The target was a glyoxalase/fosfomycin resistance/dioxygenase domain-containing protein from Gammaproteobacteria.

Target sequence: MTEDPRPSFAIGHMRLAVEDVPAAYGFFVRHGMRGILERDAFAILELRGGTHLILNEAEIPIPNGERAPFDLMVDDIDETHRRFVEDGVEATTIERGNIHDSFSVKGPSGYSIPINSSHVAGVV

Starting minibinder sequence: HRKYSREELEELRRDVVEALRRLAERPDSTGMIRDLADIIVAEVGNAEFERELREDVAEILEAMERR

This is the structural model for those sequences.
């Protein structure tokens, strides 16, 4: 009778322009993405659920603190924060909210990358 | 934007094929392989590379069907 009730669209790929593609690839692999392909001019990483992040060379310098055009959802915000701090990554304090706990990290090219607690249960 | 020598294109294609073959070991990866090949072809922007990679991808997909 009814078909799949889920929304028609999902995000399949994200892109991030970075000043140093190999360095950004290394950052994302170190901190939990799966490396697919690394080249000097572009790279491809995989996130949970078979989605991908595409890294390209930035055509102009990235302003320090530029907000990444995505956030990363994680299962355990406290453990994730601890691991970033232990690795020497600049991270803000965790802000506890009604829907999300959150913080940001300073990522490749000086991006601010928001990290959010999961608002879903189980495997996505 | 990037210009590649012939040798660089051949090295790139070998690395891409190796990466796609690793993905081919995963179940139900046909769509992902086609998708990533399209993305890579667009990033490289070279007609000969595209033609050659498409042939390699076809071989990978054919081998997957025999499993």
């Amino acid at each position: 009778m009814t078909e799949d009730p889920r929304p028609s669209f999902a995000i399949g790929h994200m892109r991030l322009a970075v000043e140093d593609v190999p360095a950004a690839y290394g950052f994302f692999v170190r901190h939990g993405m799966r490396g697919i392909l690394e080249r000097d001019a572009f790279a491809i990483l995989e996130l949970r659920g078979g989605t991908h992040l595409i890294l390209n060379e930035a055509e102009i310098p990235i302003p320090n603190g530029e907000r990444a055009p995505f956030d990363l959802m994680v299962d355990d915000i406290d453990e994730t924060h601890r691991r970033f701090v232990e690795d020497g990554v600049e991270a803000t304090t965790i802000e506890r909210g009604n829907i999300h706990d959150s913080f940001s990290v300073k990522g490749p090219s000086g991006y601010s990358i928001p990290i959010n607690s999961s608002h879903v249960a189980g495997v996505v | 934007h990037r210009k590649y020598s012939r040798e660089e294109l051949e090295e790139l294609r070998r690395d891409v094929v190796e990466a796609l073959r690793r993905l081919a070991e995963r179940p139900d990866s046909t769509g992902m392989i086609r998708d990533l090949a399209d993305i890579i072809v667009a990033e490289v922007g070279n007609a000969e590379f595209e033609r050659e990679l498409r042939e390699d991808v076809a071989e990978i997909l054919e081998a997957m069907e025999r499993r």

All structures and effects on binding described here were inferred by computation, and none was observed experimentally.

## Mutant 1: M32S

M32S ranked lower than the starting design, which remained the parent sequence. In binder helix 2, methionine had rested against target G50 and H52, whereas serine made no lasting contact. The short, polar side chain probably could not reach this patch.

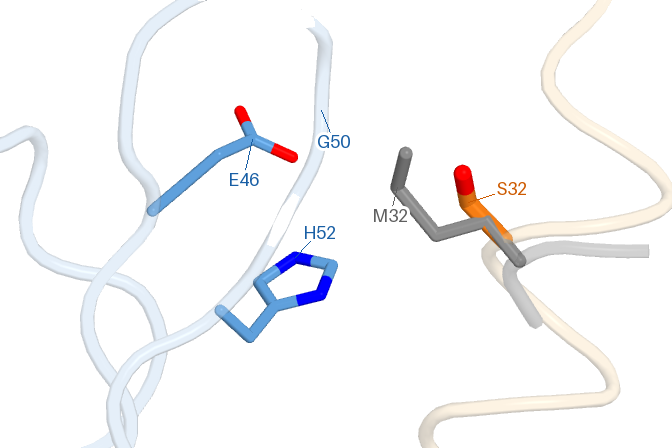
M32S is shown with target E46, G50 and H52, with the old side chain in gray, the new one in orange and target residues in blue. Throughout, dashed lines are the polar contacts of just the one model drawn; the text follows the consensus of the predictions, so the two can differ.

## Mutant 2: D35Y+E43S

D35Y+E43S was predicted to bind worse than the parent sequence. In helix 2, tyrosine exchanged the hydrogen bond from D35 to target H13 for hydrogen bonding and packing with target H52. Serine still touched target F42 but lost the glutamate's salt bridge to target R15 and hydrogen bond to target N56. Either substitution could have been responsible.

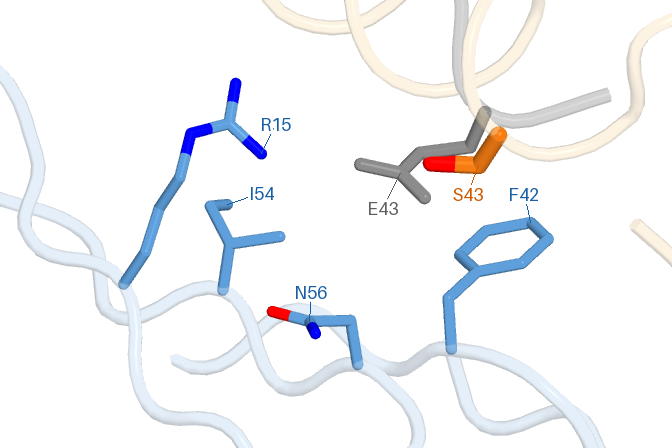
E43S is shown with target R15, F42, I54 and N56.

## Mutant 3: L36Y

L36Y, in helix 2, was inferior by the score. Tyrosine retained the leucine's packing against target I44 and H52, reached target I36 and formed a hydrogen bond to the histidine. Binder M32, however, lost touch with target G50. The larger, more polar ring may have disturbed neighboring packing more than its new contacts repaid.

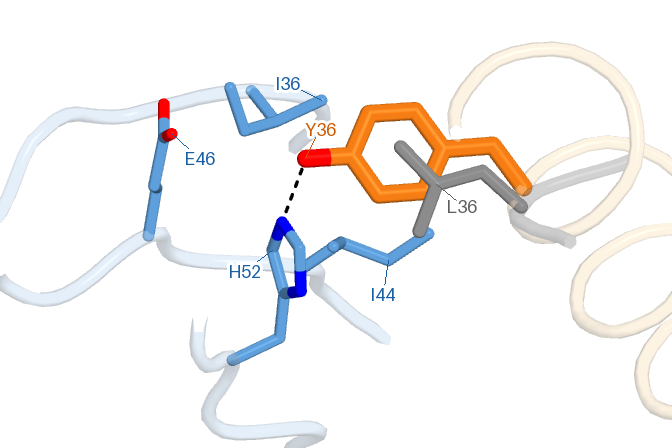
L36Y appears beside target I36, I44, E46 and H52.

## Mutant 4: V16M+R26N

V16M+R26N ranked far worse than the parent sequence. V16 in binder helix 1 had lain against target L37, and R26 in the following loop had formed a salt bridge with target E46 while lying near the like charge of target R34. The mutant could not be placed reliably on the target, leaving its contacts unknown.

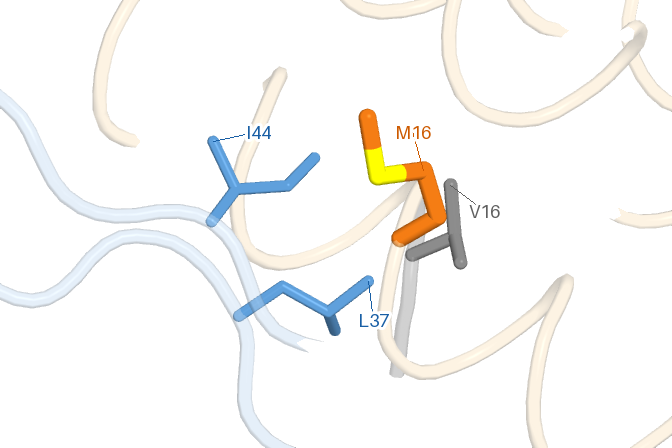
V16M is shown with target L37 and I44.

## Mutant 5: R26Q

The R26Q mutant was expected to be a much weaker binder. Neutral glutamine removed the positive charge near target R34, but also gave up the salt bridge to target E46 and found no stable partner. Binder M32 again left target G50. The attraction to the glutamate apparently outweighed any repulsion between the arginines.

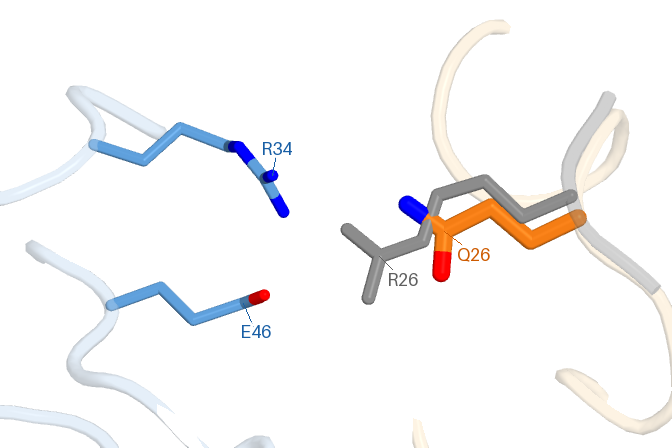
R26Q is drawn with target R34 and E46.

## Mutant 6: R26N

R26N alone also ranked far lower. No dependable bound arrangement emerged, but asparagine, being short and uncharged, could not have reproduced the salt bridge to target E46. This substitution was sufficient to cause a decline like that of V16M+R26N.

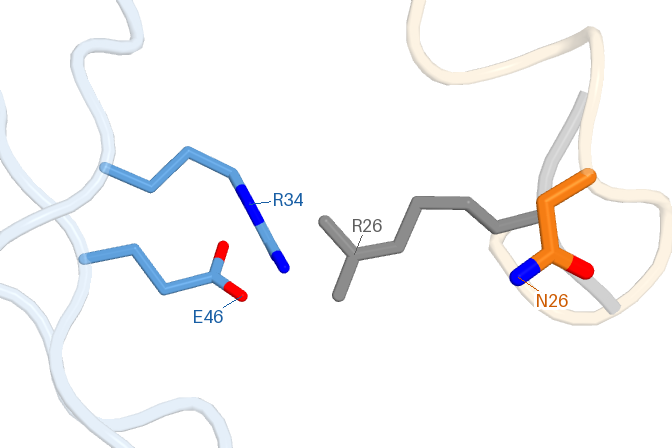
R26N is drawn with target R34 and E46.

## Mutant 7: V16I

V16I was predicted to bind worse. Isoleucine met target L37 just as valine had, and the only contact lost lay elsewhere, between binder M32 and target G50. The local contacts did not explain the cost of so conservative a substitution.

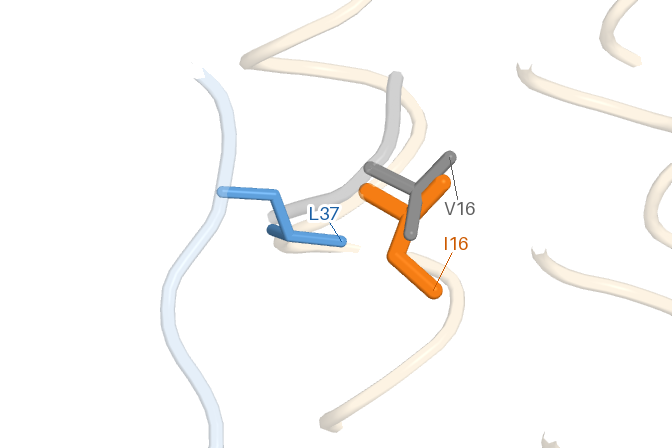
V16I appears beside target L37.

## Mutant 8: M32E+I39E

M32E+I39E ranked below the parent sequence. E32 packed against and hydrogen-bonded to target H52, but brought a negative charge close to target E46. Further along helix 2, E39 gained a salt bridge to target R15 and kept the isoleucine's contact with target I54, though not with target H13. Charge repulsion and reduced hydrophobic surface were both plausible costs.

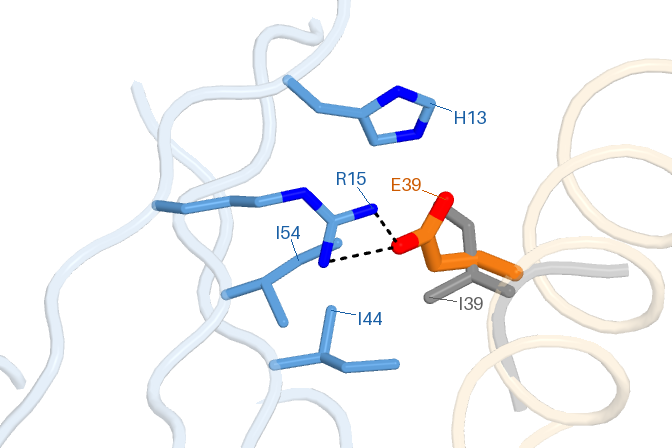
I39E is shown with target H13, R15, I44 and I54.

## Mutant 9: L36Y+V44F

L36Y+V44F was inferior to the parent sequence by the score. Y36 repeated its earlier contacts with target I36, I44 and H52, and binder M32 again lost target G50. F44, in helix 2, leaned on target F42 as valine had. The added ring found no new partner and did not rescue L36Y.

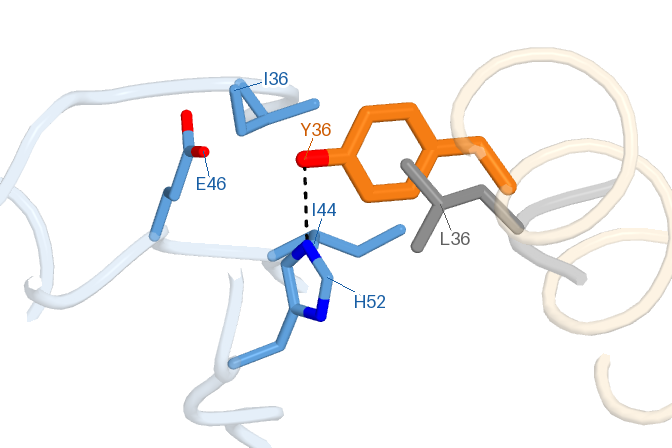
L36Y is shown with target I36, I44, E46 and H52.

## Mutant 10: L23W+I40L

L23W+I40L was predicted to bind far worse. L23 in helix 1 had touched target I36, while I40 in helix 2 had covered the hydrophobic group of target L37, F42 and I44. The mutant's placement was too uncertain to interpret. Tryptophan's bulk or leucine's different branching might have spoiled the fit.

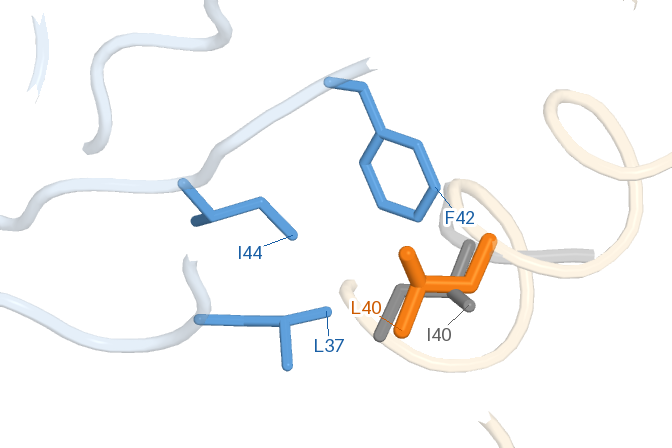
I40L is shown with target L37, F42 and I44, with the mutant superimposed on the earlier design's pose.

## Mutant 11: V16W+E43H

V16W+E43H ranked worse. Tryptophan extended the valine's contact with target L37 to target R39 and F42. Histidine stayed against target F42 but lacked the glutamate's polar links to target R15 and N56. Packing along helix 2 also shifted: binder I39 gained target F42, binder V44 lost it, and binder I40 lost target I44. Together, these losses seemed to outweigh the gains.

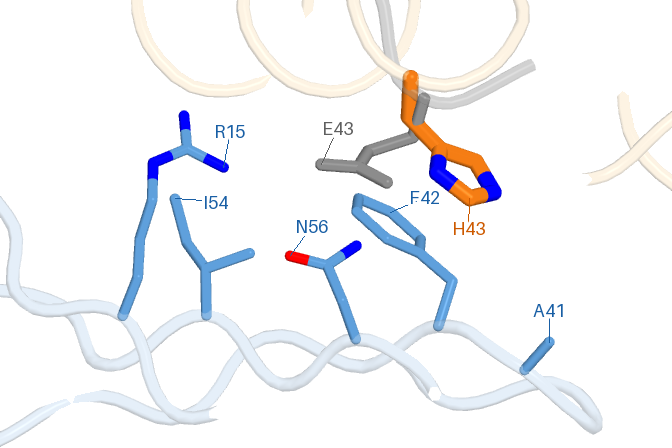
E43H appears with target R15, A41, F42, I54 and N56.

## Mutant 12: L12A+I39M

L12A+I39M ranked about level with the parent sequence and was not retained. Alanine in helix 1 only grazed target R39, against which leucine had packed, while methionine added target I44 to the isoleucine's contacts with target H13 and I54. Elsewhere, helix 1 gained packing with target L37 and R39, but binder E43 lost its hydrogen bond to target N56 and binder V44 left target F42. Gains and losses may have cancelled.

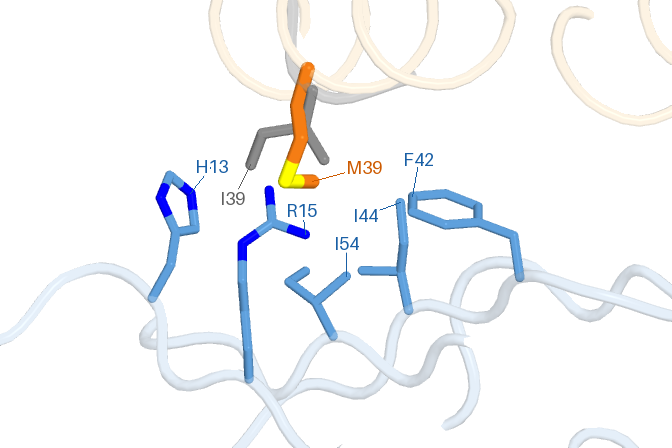
I39M is shown with target H13, R15, F42, I44 and I54.

## Mutant 13: L23V

L23V was predicted to bind better, and this mutant became the parent sequence. Valine gave up the leucine's contact with target I36 and had no persistent target partner of its own. Helix 2, however, gained packing: binder M32 against target E46, binder L36 against target I36, and binder I39 against target I44. A smaller side chain on helix 1 may have let the neighboring helix settle more closely onto the target's strands.

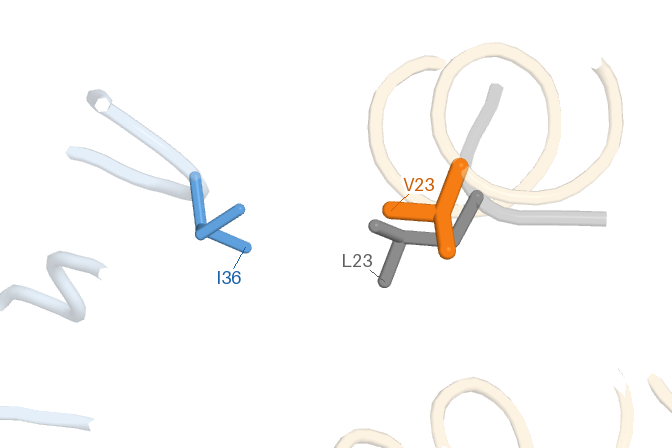
L23V is drawn beside target I36.

## Mutant 14: I40W

I40W ranked far below the new parent sequence. Tryptophan kept the isoleucine's contacts with target L37, F42 and I44 and also reached target R39. Yet binder E43 lost its bonds to target R15 and N56, and binder V44 parted from target F42. The bulky indole probably displaced the next turn of helix 2.

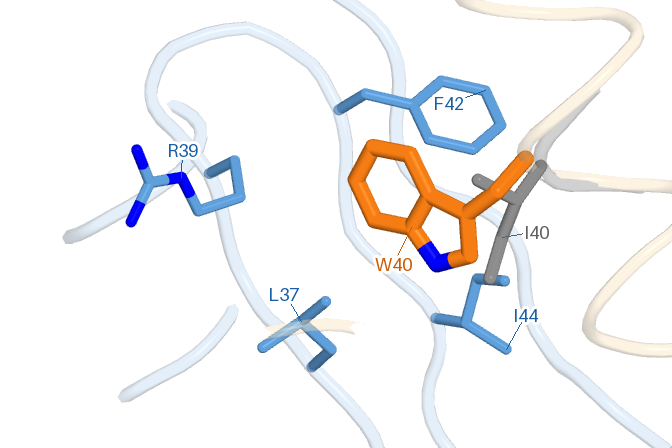
I40W is shown with target L37, R39, F42 and I44.

## Mutant 15: D35N+L36F

The D35N+L36F mutant was expected to be a weaker binder. Asparagine preserved the hydrogen bond to target H13, and phenylalanine preserved the packing with target I36, I44 and H52, but binder M32 lost target E46. As with L36Y, a ring at binder position 36 coincided with disturbed methionine packing, although removing the charge of D35 could also have mattered.

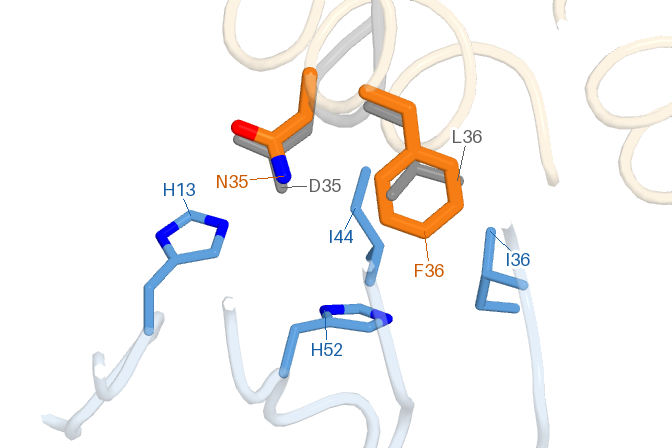
D35N+L36F appears with target H13, I36, I44 and H52.

## Mutant 16: M32Y+I40L

M32Y+I40L was far inferior by the score. Tyrosine kept the methionine's packing with target E46 and H52 and added hydrogen bonds to both, but did not touch target G50. Leucine retained the isoleucine's partners, while binder V16 lost target L37. Both mutants containing I40L fell steeply, which suggested that branching mattered there, but that substitution was never tested alone.

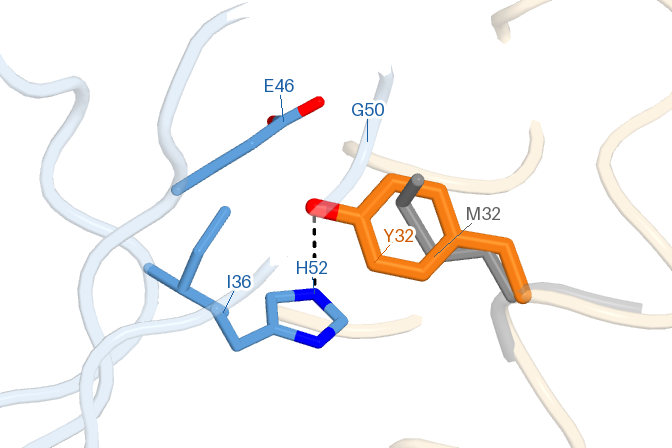
M32Y is shown with target I36, E46, G50 and H52.

## Mutant 17: E11S+L12I

E11S+L12I ranked higher, and both substitutions joined L23V in the parent sequence. In helix 1, E11 had scarcely reached target R39, whereas serine formed a hydrogen bond to it. Isoleucine maintained the leucine's packing against that arginine, and binder D15 added packing to its existing salt bridge with it. A closer fit around target R39 was the likely benefit, though neither substitution could be credited separately.

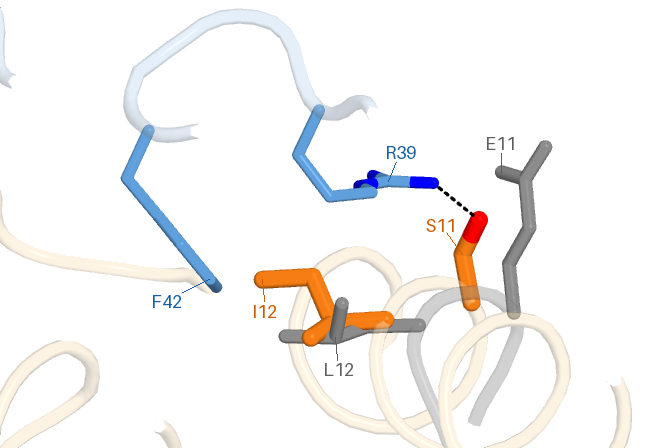
E11S+L12I is drawn with target R39 and F42.

## Mutant 18: H1N+V16M

H1N+V16M was predicted to bind worse than the updated parent sequence. Neither histidine nor asparagine at the binder's N-terminus engaged the target consistently. Methionine only brushed target L37, the valine's packing partner. Binder L36 and I40 also lost target I44, and the latter lost target L37. The longer side chain at position 16 may have unsettled the hydrophobic center of the interface.

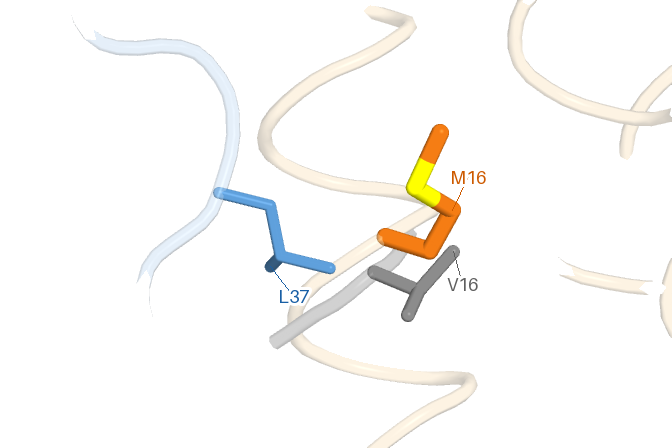
V16M appears beside target L37.

## Mutant 19: R26Y

R26Y ranked lower than the parent sequence. Tyrosine lay against target R34 without the arginine's charge repulsion, but forfeited the salt bridge to target E46. As with glutamine and asparagine at this loop position, losing that ion pair was the likeliest cost.

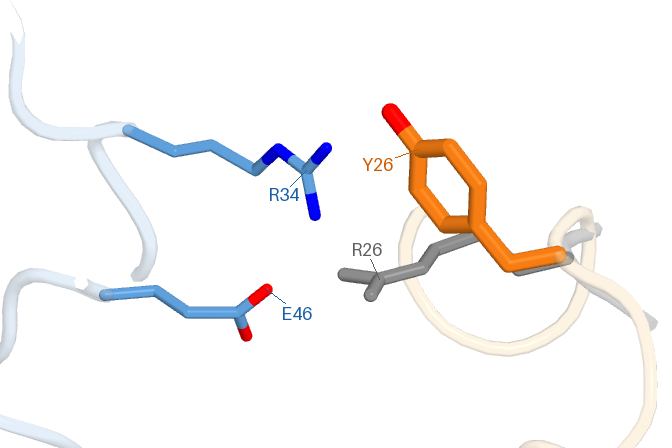
R26Y is shown with target R34 and E46.

## The resulting design and the target's preferences

The best design was mutant 17, which carried E11S+L12I+L23V. It ranked far higher than the starting design, and its interface was predicted with confidence.

Final sequence: HRKYSREELESIRRDVVEALRRVAERPDSTGMIRDLADIIVAEVGNAEFERELREDVAEILEAMERR

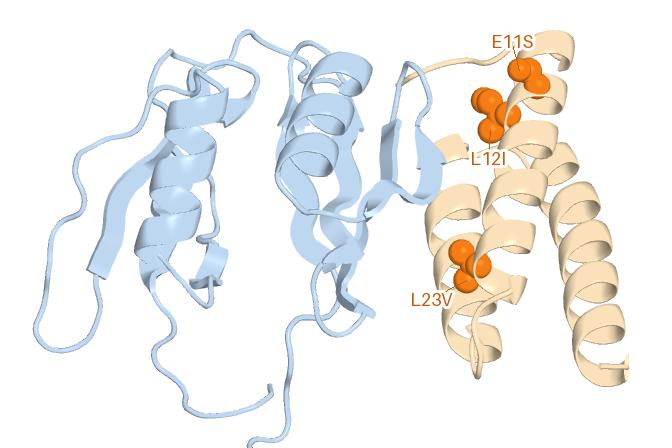
The final complex is shown with the target in pale blue, the binder in pale orange and the side chains that differ from the start as orange spheres.

The predictions favored an aliphatic face on binder helix 2, laid across the target's strands. Binder L36, I39, I40 and V44 together covered target I36, L37, F42, I44 and I54, while the flexible binder M32 reached target E46 and H52. On helix 1, compact side chains were preferred: valine at position 16 against target L37, and valine at position 23, where it seemed to leave room for helix 2 to pack.

Around this center, the favored polar contacts paired binder R26 with target E46, binder E43 with target R15, and binder D35 with target H13. Binder S11, I12 and D15 offered target R39 a hydroxyl group, a hydrophobic surface and a negative charge. The evidence was clearest for arginine at binder position 26, since every replacement ranked lower even when made alone, whereas binder D35 and E43 were changed only in combinations.

The predictions disfavored shortening binder M32 to serine, enlarging the side chain at binder position 16, placing aromatic rings at binder positions 36 or 40, and giving up the salt bridges to target E46 and R15. Overall, they favored side chains of modest size that preserved the charge pairs and let their neighbors pack, even where a larger residue could touch more of the target.